# Mutating a nanobody against the DNA flippase Atl1

The target was Atl1, an alkylated DNA nucleotide flippase from Microbacteriaceae. Its binding site combined helical surface with a neighboring loop.

Target sequence: MAAIPSDDFVSRVLDVVGSIPEGRVMTYGDVAAAFGSRAARAVGQVMSHYGHDQPWWRVIRASGHPPVDHEPEALQHYRAEATPLKWSNDAFRVDLARARYVPGG

Starting nanobody sequence: EVQLVESGGGLVQPGGSLRLSCAASGFTFTVFTRIGWVRRAPGKGEELVARVQLSSSDTSYADSVKGRFTISADISKNTAYLQMNSLRVEDTAVYYCAKLIGSSRGSSGRPLYWGQGTLVTVSS

Predicted structure:
């Protein structure tokens, strides 16, 4: 079922992700939309396979949550970059209203 | 469209030096961009001689050129470079600049886009 993203799609995703400034974030859908795609799931696949040397913590779910199973590491980055966060007890998510990056804007 | 244009090749004597340039267009260098230099010599396949991710000391060189070649980049000029010192006859090849994509396992990455190449001839 799952189509393997083309090399061009991978390159476009990584270019957008690499352009996200410190303290800002994009959702998987935002990244796809930046080059006219609706393929948010494919962006997730790209990040899973190719994201380790990219600012992966700056690509988040629409809920504001960082990639699953990487929350403690992502938090270190958010604190270092002063990324706006929302806290609920000991849990956190990124404050998308304040942190969302719009390329070209 | 992604374009990479190499320059700076030529004829040089053994022991000499050359600096190759790679001007990129169709994308903008960031600190996360990966660039490499690949060469094709007569009777040999492709060899990735140098690569860099621009943000870090994450560079890699083929054993055949380590200590003699240096890859670098100027993000503000959207340009990468290969400084080649102590050139040998075995370095004769067409040199290509490549935009690389990485892998999830931390490999050096693989070339995705290539330039037209620039010929380097090392001869007495």
């Amino acid at each position: 079922m799952a189509a393997i993203p083309s090399d061009d799609f991978v390159s476009r995703v990584l270019d957008v992700v690499g352009s996200i400034p410190e303290g800002r974030v994009m959702t998987y859908g935002d990244v796809a939309a930046a080059f006219g795609s609706r393929a948010a799931r494919a962006v997730g696949q790209v990040m899973s396979h190719y994201g380790h040397d990219q600012p992966w913590w700056r690509v988040i779910r629409a809920s504001g949550h960082p990639p699953v199973d990487h929350e403690p590491e992502a938090l270190q980055h958010y604190r270092a970059e002063a990324t706006p966060l929302k806290w609920s007890n000991d849990a956190f998510r990124v404050d998308l209203a304040r942190a969302r990056y719009v390329p070209g804007g | 469209e992604v374009q990479l244009v190499e320059s700076g090749g030529g004829l040089v004597q053994p022991g000499g030096s050359l600096r190759l340039s790679c001007a990129a267009s169709g994308f903008t260098f960031t600190v996360f961009t990966r660039i490499g230099w690949v060469r094709r010599a007569p009777g040999k396949g492709e060899e990735l001689v140098a690569r860099v991710q621009l943000s870090s000391s994450d560079t890699s060189y083929a054993d055949s050129v380590k200590g003699r070649f240096t890859i670098s980049a100027d993000i503000s000029k959207n340009t990468a470079y290969l400084q080649m010192n102590s050139l040998r006859v075995e370095d004769t090849a067409v040199y290509y600049c490549a935009k690389l994509i990485g892998s999830s396992r931390g490999s050096s990455g693989r070339p995705l886009y290539w330039g037209q190449g620039t010929l380097v001839t090392v001869s007495s």

All structures were computer models, and the effects on binding were predicted from them rather than measured. Numbering is sequential along each chain and follows no antibody scheme.

The site was acidic. In the starting model, the binder's CDR3 formed salt bridges from Arg110 to target Asp7 and from Lys99 to target Asp15, plus a hydrogen bond from Tyr113 to target Asp8. Binder Phe32 and Arg34 in CDR1, with Gln53 in CDR2, met the target loop around Asp53. Each mutant was made from the baseline, meaning the best design so far, and compared with it.

## Phe32→Leu/Tyr113→His

The predicted verdict on Phe32→Leu/Tyr113→His was an impaired binder. Binder Phe32 had rested against target Gly18, Gln54 and Pro55, while Tyr113 had hydrogen-bonded to target Asp8. The smaller replacements may have fallen short of these partners, but the mutant could not be placed reliably.

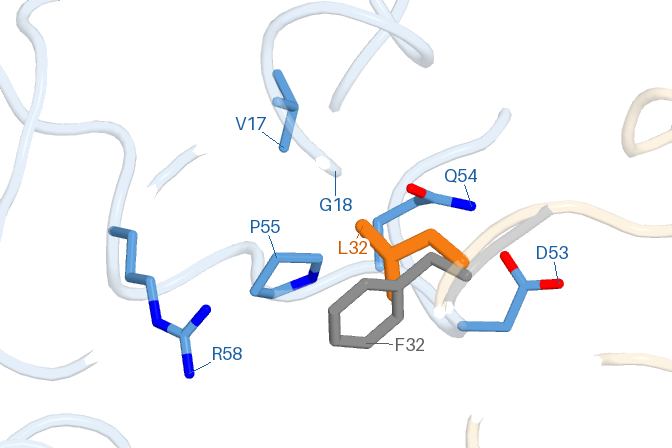
Phe32→Leu is overlaid on the baseline pose, with the old side chain gray, the new one orange, and target residues including Gly18, Gln54 and Pro55 blue. Here and below, any dashes link polar atoms that lie close in one sampled model; the text goes by what most predictions agree on, which may be fewer bonds.

## Ile101→Leu/Tyr113→Leu

Also built from the starting design, Ile101→Leu/Tyr113→Leu was predicted to be the weaker binder. In CDR3, Ile101 had packed against target Asp7. No dependable pose emerged, though leucine at binder position 113 could not have supplied tyrosine's hydrogen bond to target Asp8.

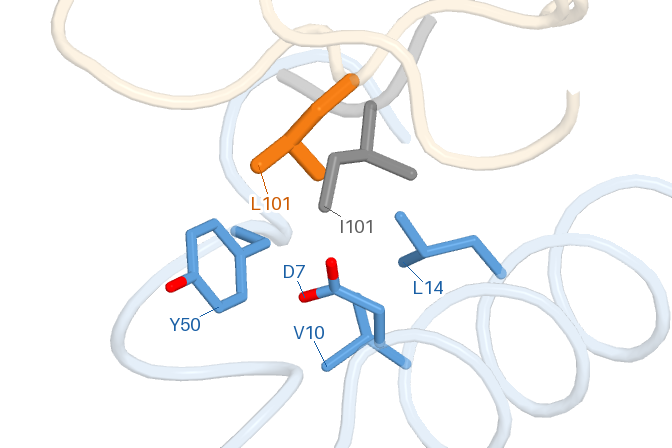
Ile101→Leu is shown with target Asp7, Val10, Leu14 and Tyr50.

## Ser104→Pro/Leu112→Ile

For Ser104→Pro/Leu112→Ile, binding was expected to be stronger than the baseline's, and both CDR3 mutations were carried forward. Binder Ser104 had hydrogen-bonded to target His49 and His52. Proline gave up those bonds and lay against target His49 and Tyr50. Binder Ile112 kept leucine's contact with target Asp7 and added Ser11, while binder Ile101 gained packing against target Tyr50.

Proline restricts the backbone, and isoleucine branches closer to it than leucine does, so the pair may have settled CDR3 into a better fit. Neither could be credited alone.

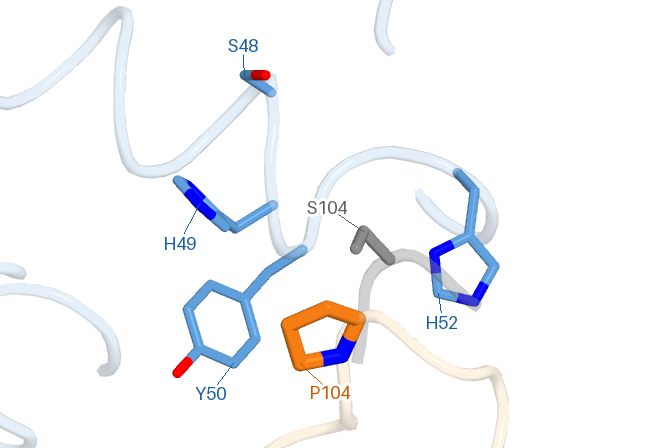
Ser104→Pro is shown with target His49, Tyr50 and His52.

## Phe27→Lys/Tyr113→Arg

The computed outcome of Phe27→Lys/Tyr113→Arg was a loss of binding. Position 27 in CDR1 only grazed the target before and after. Binder Arg113 traded the bond to target Asp8 for a hydrogen bond to Ser11 and a salt bridge to Asp15. Meanwhile, binder Lys99 lost target Ser11, and binder Phe32 lost target Gly18. The arginine may have competed for partners that Lys99 already served.

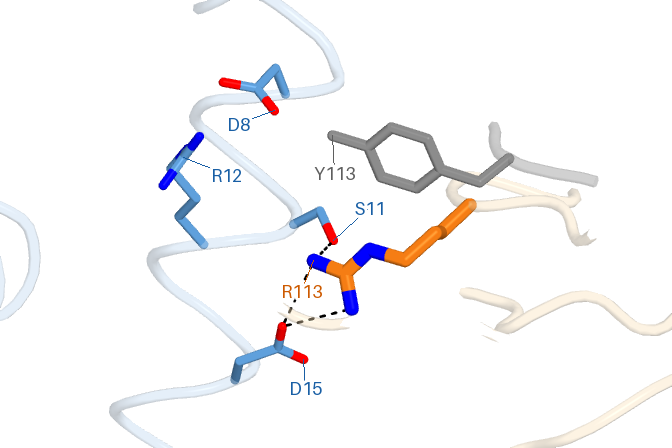
Tyr113→Arg is shown with target Asp8, Ser11 and Asp15.

## Gln53→Asn/Gly106→Ile

The Gln53→Asn/Gly106→Ile mutant was predicted to bind less avidly than the baseline. Binder Gln53 had hydrogen-bonded to the backbone of target Asp53, and asparagine, one methylene shorter, apparently could not reach it. In CDR3, Ile106 lost glycine's faint contact with target His52. New packing between binder Ser103 and target Tyr50 evidently did not compensate.

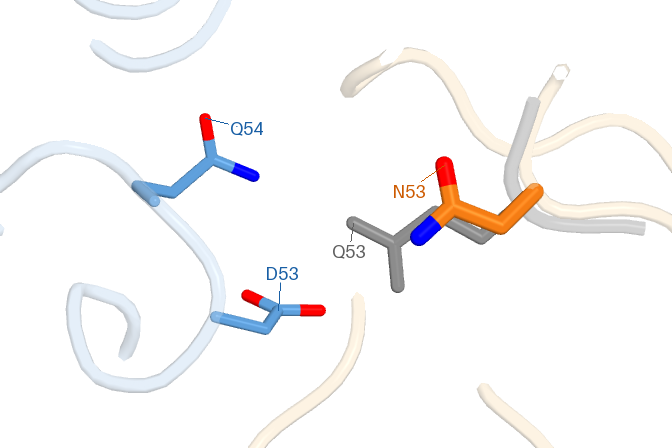
Binder Gln53→Asn is shown with target Asp53 and Gln54.

## Phe32→Asn/Arg34→Asn

Predicted binding after Phe32→Asn/Arg34→Asn was greatly reduced. The model gave no trustworthy placement. Small, neutral amides had replaced both the aromatic ring lying on the target loop and the charge paired with target Asp53, probably leaving CDR1 little to hold with.

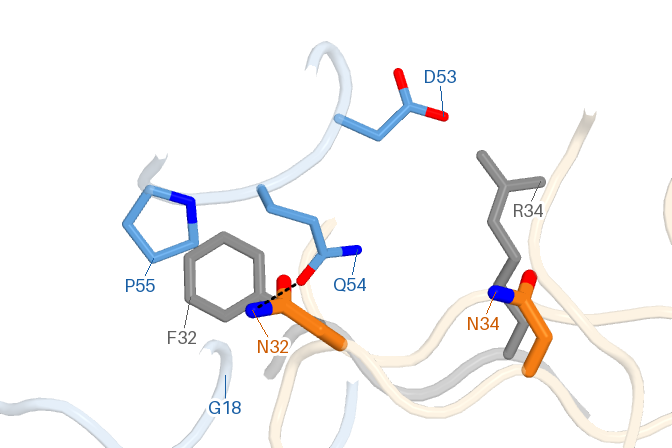
Phe32→Asn/Arg34→Asn is shown with target Gly18, Asp53, Gln54 and Pro55.

## Ile101→Arg/Arg110→Lys

For Ile101→Arg/Arg110→Lys, the computed verdict was a severely impaired binder. Binder Ile101 had nestled against target Val10 and Tyr50, and Arg110 had paired with target Asp7. A charge on that hydrophobic patch or a shorter reach to the aspartate could have been costly, but the pose was too uncertain to tell.

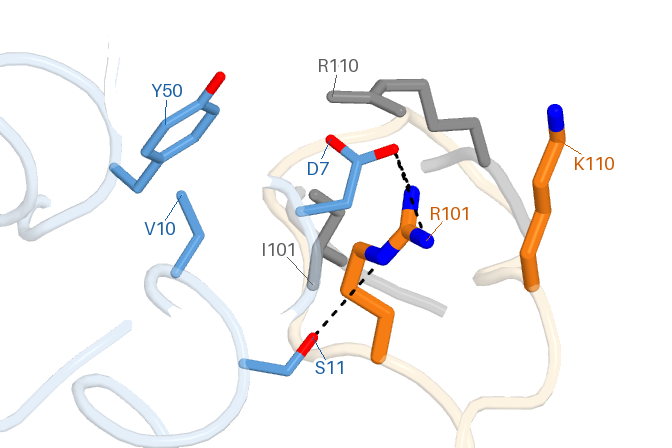
Ile101→Arg/Arg110→Lys is shown with target Asp7, Val10 and Tyr50.

## Thr30→Ser/Arg110→Leu

Made from the same baseline, Thr30→Ser/Arg110→Leu was modelled as much the weaker binder. In CDR1, Thr30 had touched target Gly18. Serine removed a methyl group there, and leucine removed the charge needed to bridge to target Asp7. The mutant's own contacts could not be established.

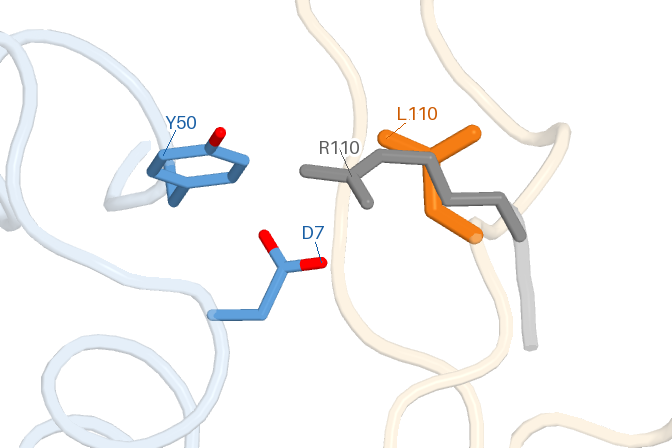
Arg110→Leu is overlaid on the baseline pose beside target Asp7 and Tyr50.

## Lys99→Glu/Tyr113→Trp

With Lys99→Glu/Tyr113→Trp, binding was expected to be far weaker than the baseline's. Binder Lys99 had bonded to target Ser11 and Asp15, so glutamate would plausibly have met repulsion from the aspartate. Tryptophan also lacked tyrosine's hydroxyl for target Asp8. No reliable pose was available to check either idea.

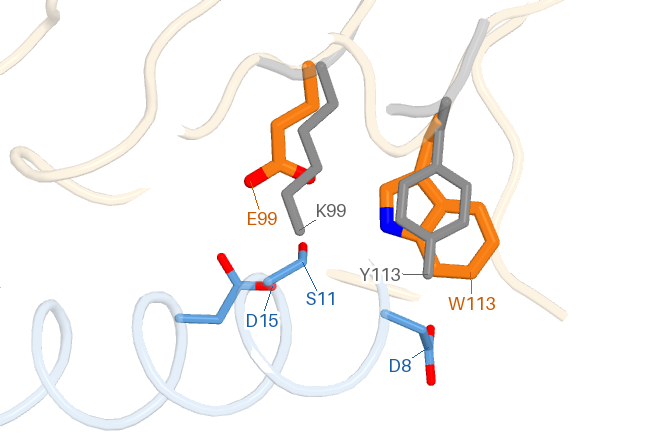
Lys99→Glu/Tyr113→Trp is overlaid on the baseline pose beside target Asp8, Ser11 and Asp15.

## Arg34→Trp/Gly102→Trp

The predicted outcome of Arg34→Trp/Gly102→Trp was a large loss of binding. Binder Arg34 had paired with target Asp53, while Gly102 in CDR3 had just brushed target Tyr50. Replacing glycine with a bulky ring can crowd or reshape a loop, but two simultaneous mutations and an unresolved pose left the cause open.

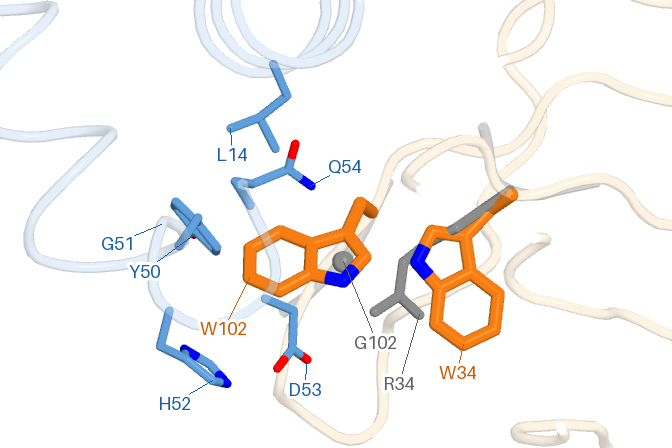
Arg34→Trp/Gly102→Trp is shown with target Tyr50, His52 and Asp53.

## Phe27→Asn/Pro104→Trp

The Phe27→Asn/Pro104→Trp mutant was expected to bind far less avidly than the baseline. Binder Phe27 had skimmed target Asp15, and Pro104 had lain against target His49 and Tyr50. The mutant found no convincing placement. Losing the phenyl ring and the proline constraint may have altered CDR1 and CDR3, respectively.

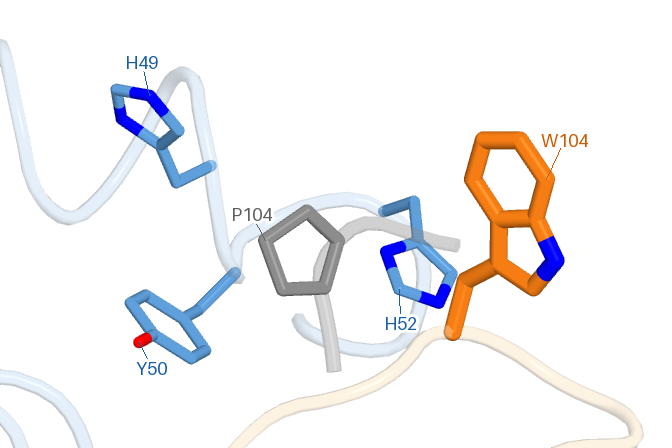
Pro104→Trp is overlaid on the baseline pose beside target His49, Tyr50 and His52.

## Ile101→Leu/Arg110→Lys

Modelled binding after Ile101→Leu/Arg110→Lys was sharply reduced. Binder Lys110 kept the salt bridge to target Asp7. Binder Leu101 touched target Asp7, Val10 and Ser11, but no longer Tyr50. Side-chain shape may have mattered even with charge and hydrophobicity conserved, although these contacts hardly explained so large a drop.

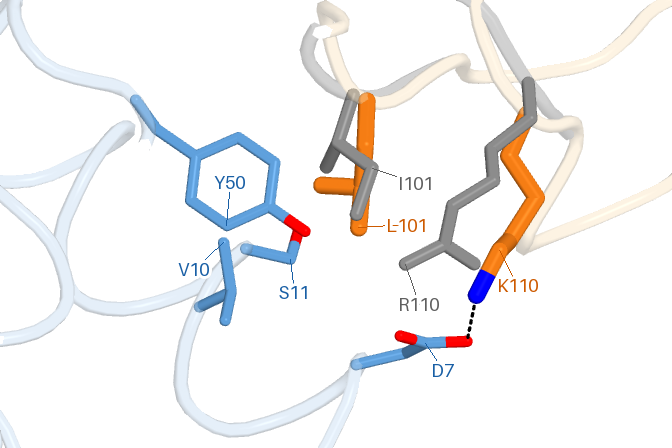
Ile101→Leu/Arg110→Lys is shown with target Asp7, Val10, Ser11 and Tyr50.

## Arg34→Trp/Leu54→Arg

The predicted verdict on Arg34→Trp/Leu54→Arg was an improved binder, which became the baseline. Binder Trp34 replaced the salt bridge to target Asp53 with a hydrogen bond and packing, a combination suited to an indole's NH group and broad face. Binder Phe32 gained a backbone hydrogen bond to target Gln54, while binder Pro104 lost target His49.

Position 54 in CDR2 made no lasting contact before or after, though arginine there restored the net charge and may have suited the acidic site. The two contributions were not separated. Since Trp34 was accommodated here, the earlier loss with Arg34→Trp/Gly102→Trp may have reflected Trp102 or the absence of Arg54.

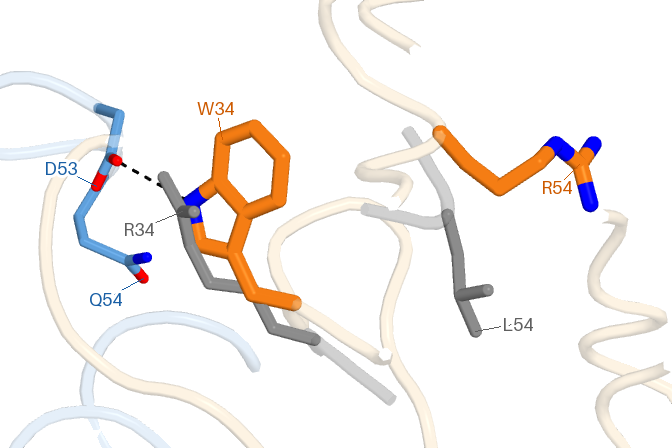
Arg34→Trp/Leu54→Arg is shown with target Asp53 and Gln54.

## Phe27→Pro/Thr30→Gln

Built from this new baseline, Phe27→Pro/Thr30→Gln was predicted to be a far weaker binder. Binder Phe27 had lightly touched target Asp15, and Thr30 had sat against target Gly18. Proline may have distorted CDR1, or glutamine may have fitted poorly, but the complex could not be modelled with confidence.

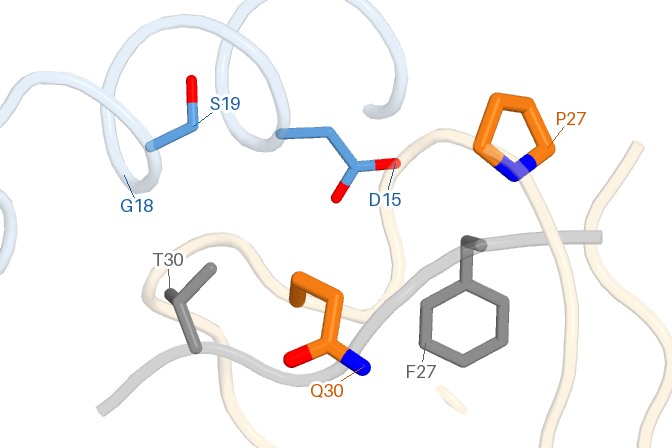
Phe27→Pro/Thr30→Gln is overlaid on the baseline pose beside target Asp15, Gly18 and Ser19.

## Trp34→Pro/Ile101→Leu

For Trp34→Pro/Ile101→Leu, binding was expected to be weaker than the baseline's. Binder Pro34, small and without a hydrogen-bond donor, lost target Asp53. Binder Leu101 preserved packing against target Val10 and Tyr50, and binder Pro104 gained contact with that tyrosine, but Ile112 lost target Ser11. The missing contacts at Asp53 and Ser11 offered a likely explanation.

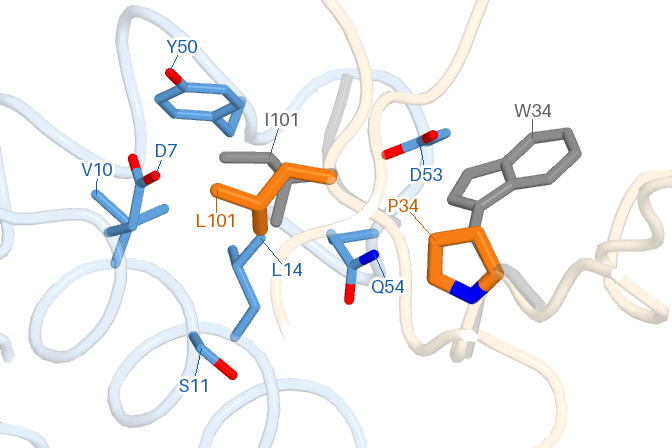
Trp34→Pro/Ile101→Leu is shown with target Val10, Tyr50 and Asp53.

## Trp34→Pro/Ile112→Leu

The computed outcome of Trp34→Pro/Ile112→Leu was a steep loss of binding. Again binder Pro34 lost target Asp53 and binder Pro104 gained target Tyr50. Binder Leu112 kept target Asp7 but not Ser11, and Ile101 came away from target Tyr50. Alongside Pro34, leucine thus seemed more costly at position 112 than at 101.

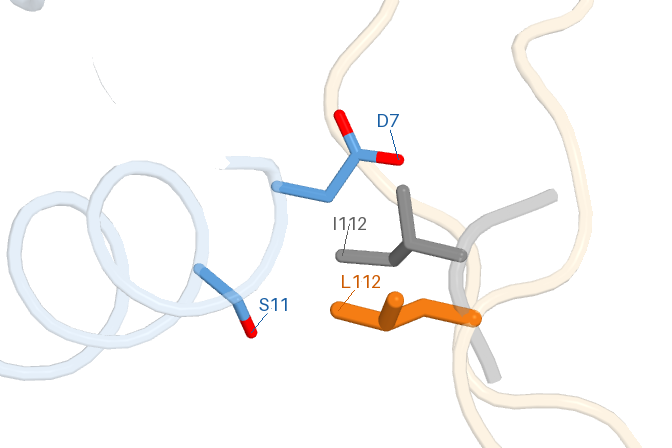
Ile112→Leu is shown with target Asp7 and Ser11.

## Thr30→His/Arg110→Phe

The Thr30→His/Arg110→Phe mutant was predicted to bind much less avidly than the baseline. Binder His30 kept target Gly18 and added Ser19. Binder Arg110 had both bridged to target Asp7 and hydrogen-bonded to target Tyr50, whereas phenylalanine made no persistent contact. Losing those polar bonds probably outweighed the added packing.

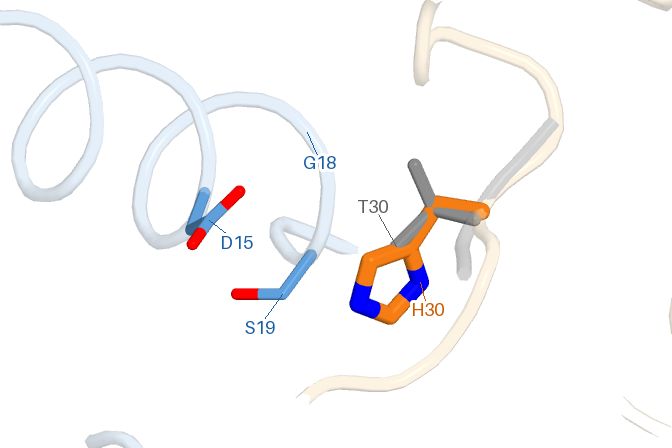
Thr30→His is shown with target Asp15, Gly18 and Ser19.

## Trp34→Lys/Ile101→Met

Expected binding after Trp34→Lys/Ile101→Met was greatly reduced, and the pose was indeterminate. Two flexible chains had replaced the binder's rigid ring at target Asp53 and its branched side chain at target Val10 and Tyr50. Suitable charge and hydrophobicity may have been insufficient without the matching shapes.

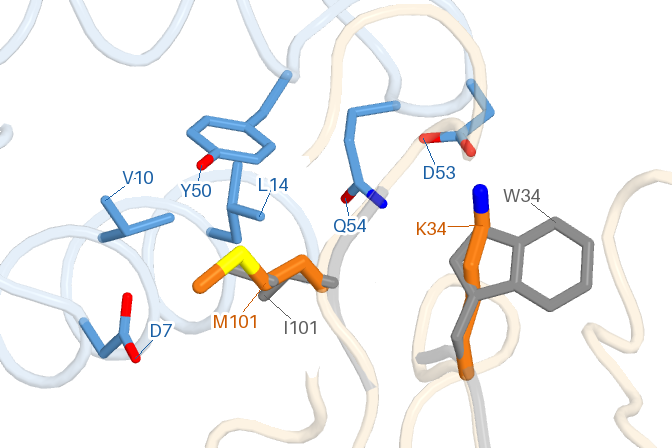
Trp34→Lys/Ile101→Met is overlaid on the baseline pose beside target Val10, Tyr50 and Asp53.

## Trp34→Arg/Ile112→Leu

For Trp34→Arg/Ile112→Leu, the predicted verdict was a severely impaired binder. Binder Arg34 recovered its salt bridge to target Asp53 in place of tryptophan's hydrogen bond and packing, while Leu112 lost target Ser11. Added contacts from binder Thr30 to target Ser19, and from binder Pro104 to target His49 and Tyr50, did not compensate. Binder Pro104 and Arg54 were both still present, which suggested that Trp34, Ile112 or both mattered substantially.

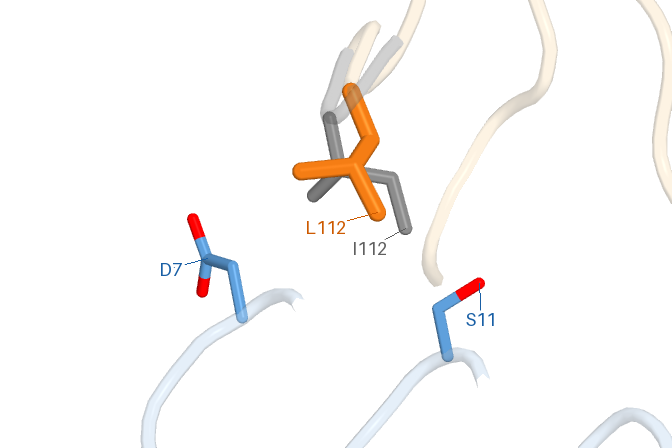
Ile112→Leu is shown beside target Asp7 and Ser11.

## The final design

The best design carried Arg34→Trp/Leu54→Arg/Ser104→Pro/Leu112→Ile. It was predicted to bind far better than the starting nanobody, and its interface was modelled with moderate confidence.

Final sequence: EVQLVESGGGLVQPGGSLRLSCAASGFTFTVFTWIGWVRRAPGKGEELVARVQRSSSDTSYADSVKGRFTISADISKNTAYLQMNSLRVEDTAVYYCAKLIGSPRGSSGRPIYWGQGTLVTVSS

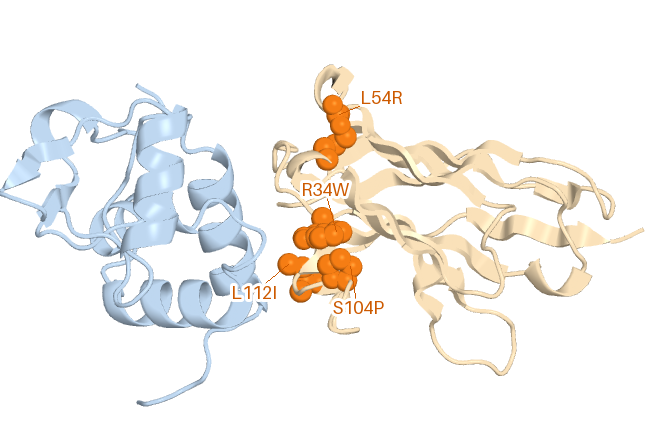
The final complex is shown with the target pale blue, the binder pale orange and the mutated side chains as orange spheres.

## What Atl1 wanted from a binder

Along the target's acidic helix, the predictions favored a polar partner for each aspartate: binder Arg110 for Asp7, Tyr113 for Asp8 and Lys99 for Asp15. They also favored isoleucine at binder position 101, against target Val10 and Tyr50, and at 112, against target Asp7 and Ser11.

At the target loop, they favored aromatic packing from binder Phe32 and Trp34, with the latter hydrogen-bonding to target Asp53 and binder Gln53 long enough to reach that residue's backbone. Binder Thr30 covered target Gly18. Binder Pro104 and Arg54 arrived in favorable pairs but were not among the final interface's steady contacts.

The predictions disfavored removing or reversing the positive charges facing the helix, shrinking the side chains facing the loop, and even exchanging the interface isoleucines for leucine. Because every mutant changed two positions, each of these preferences remained an inference.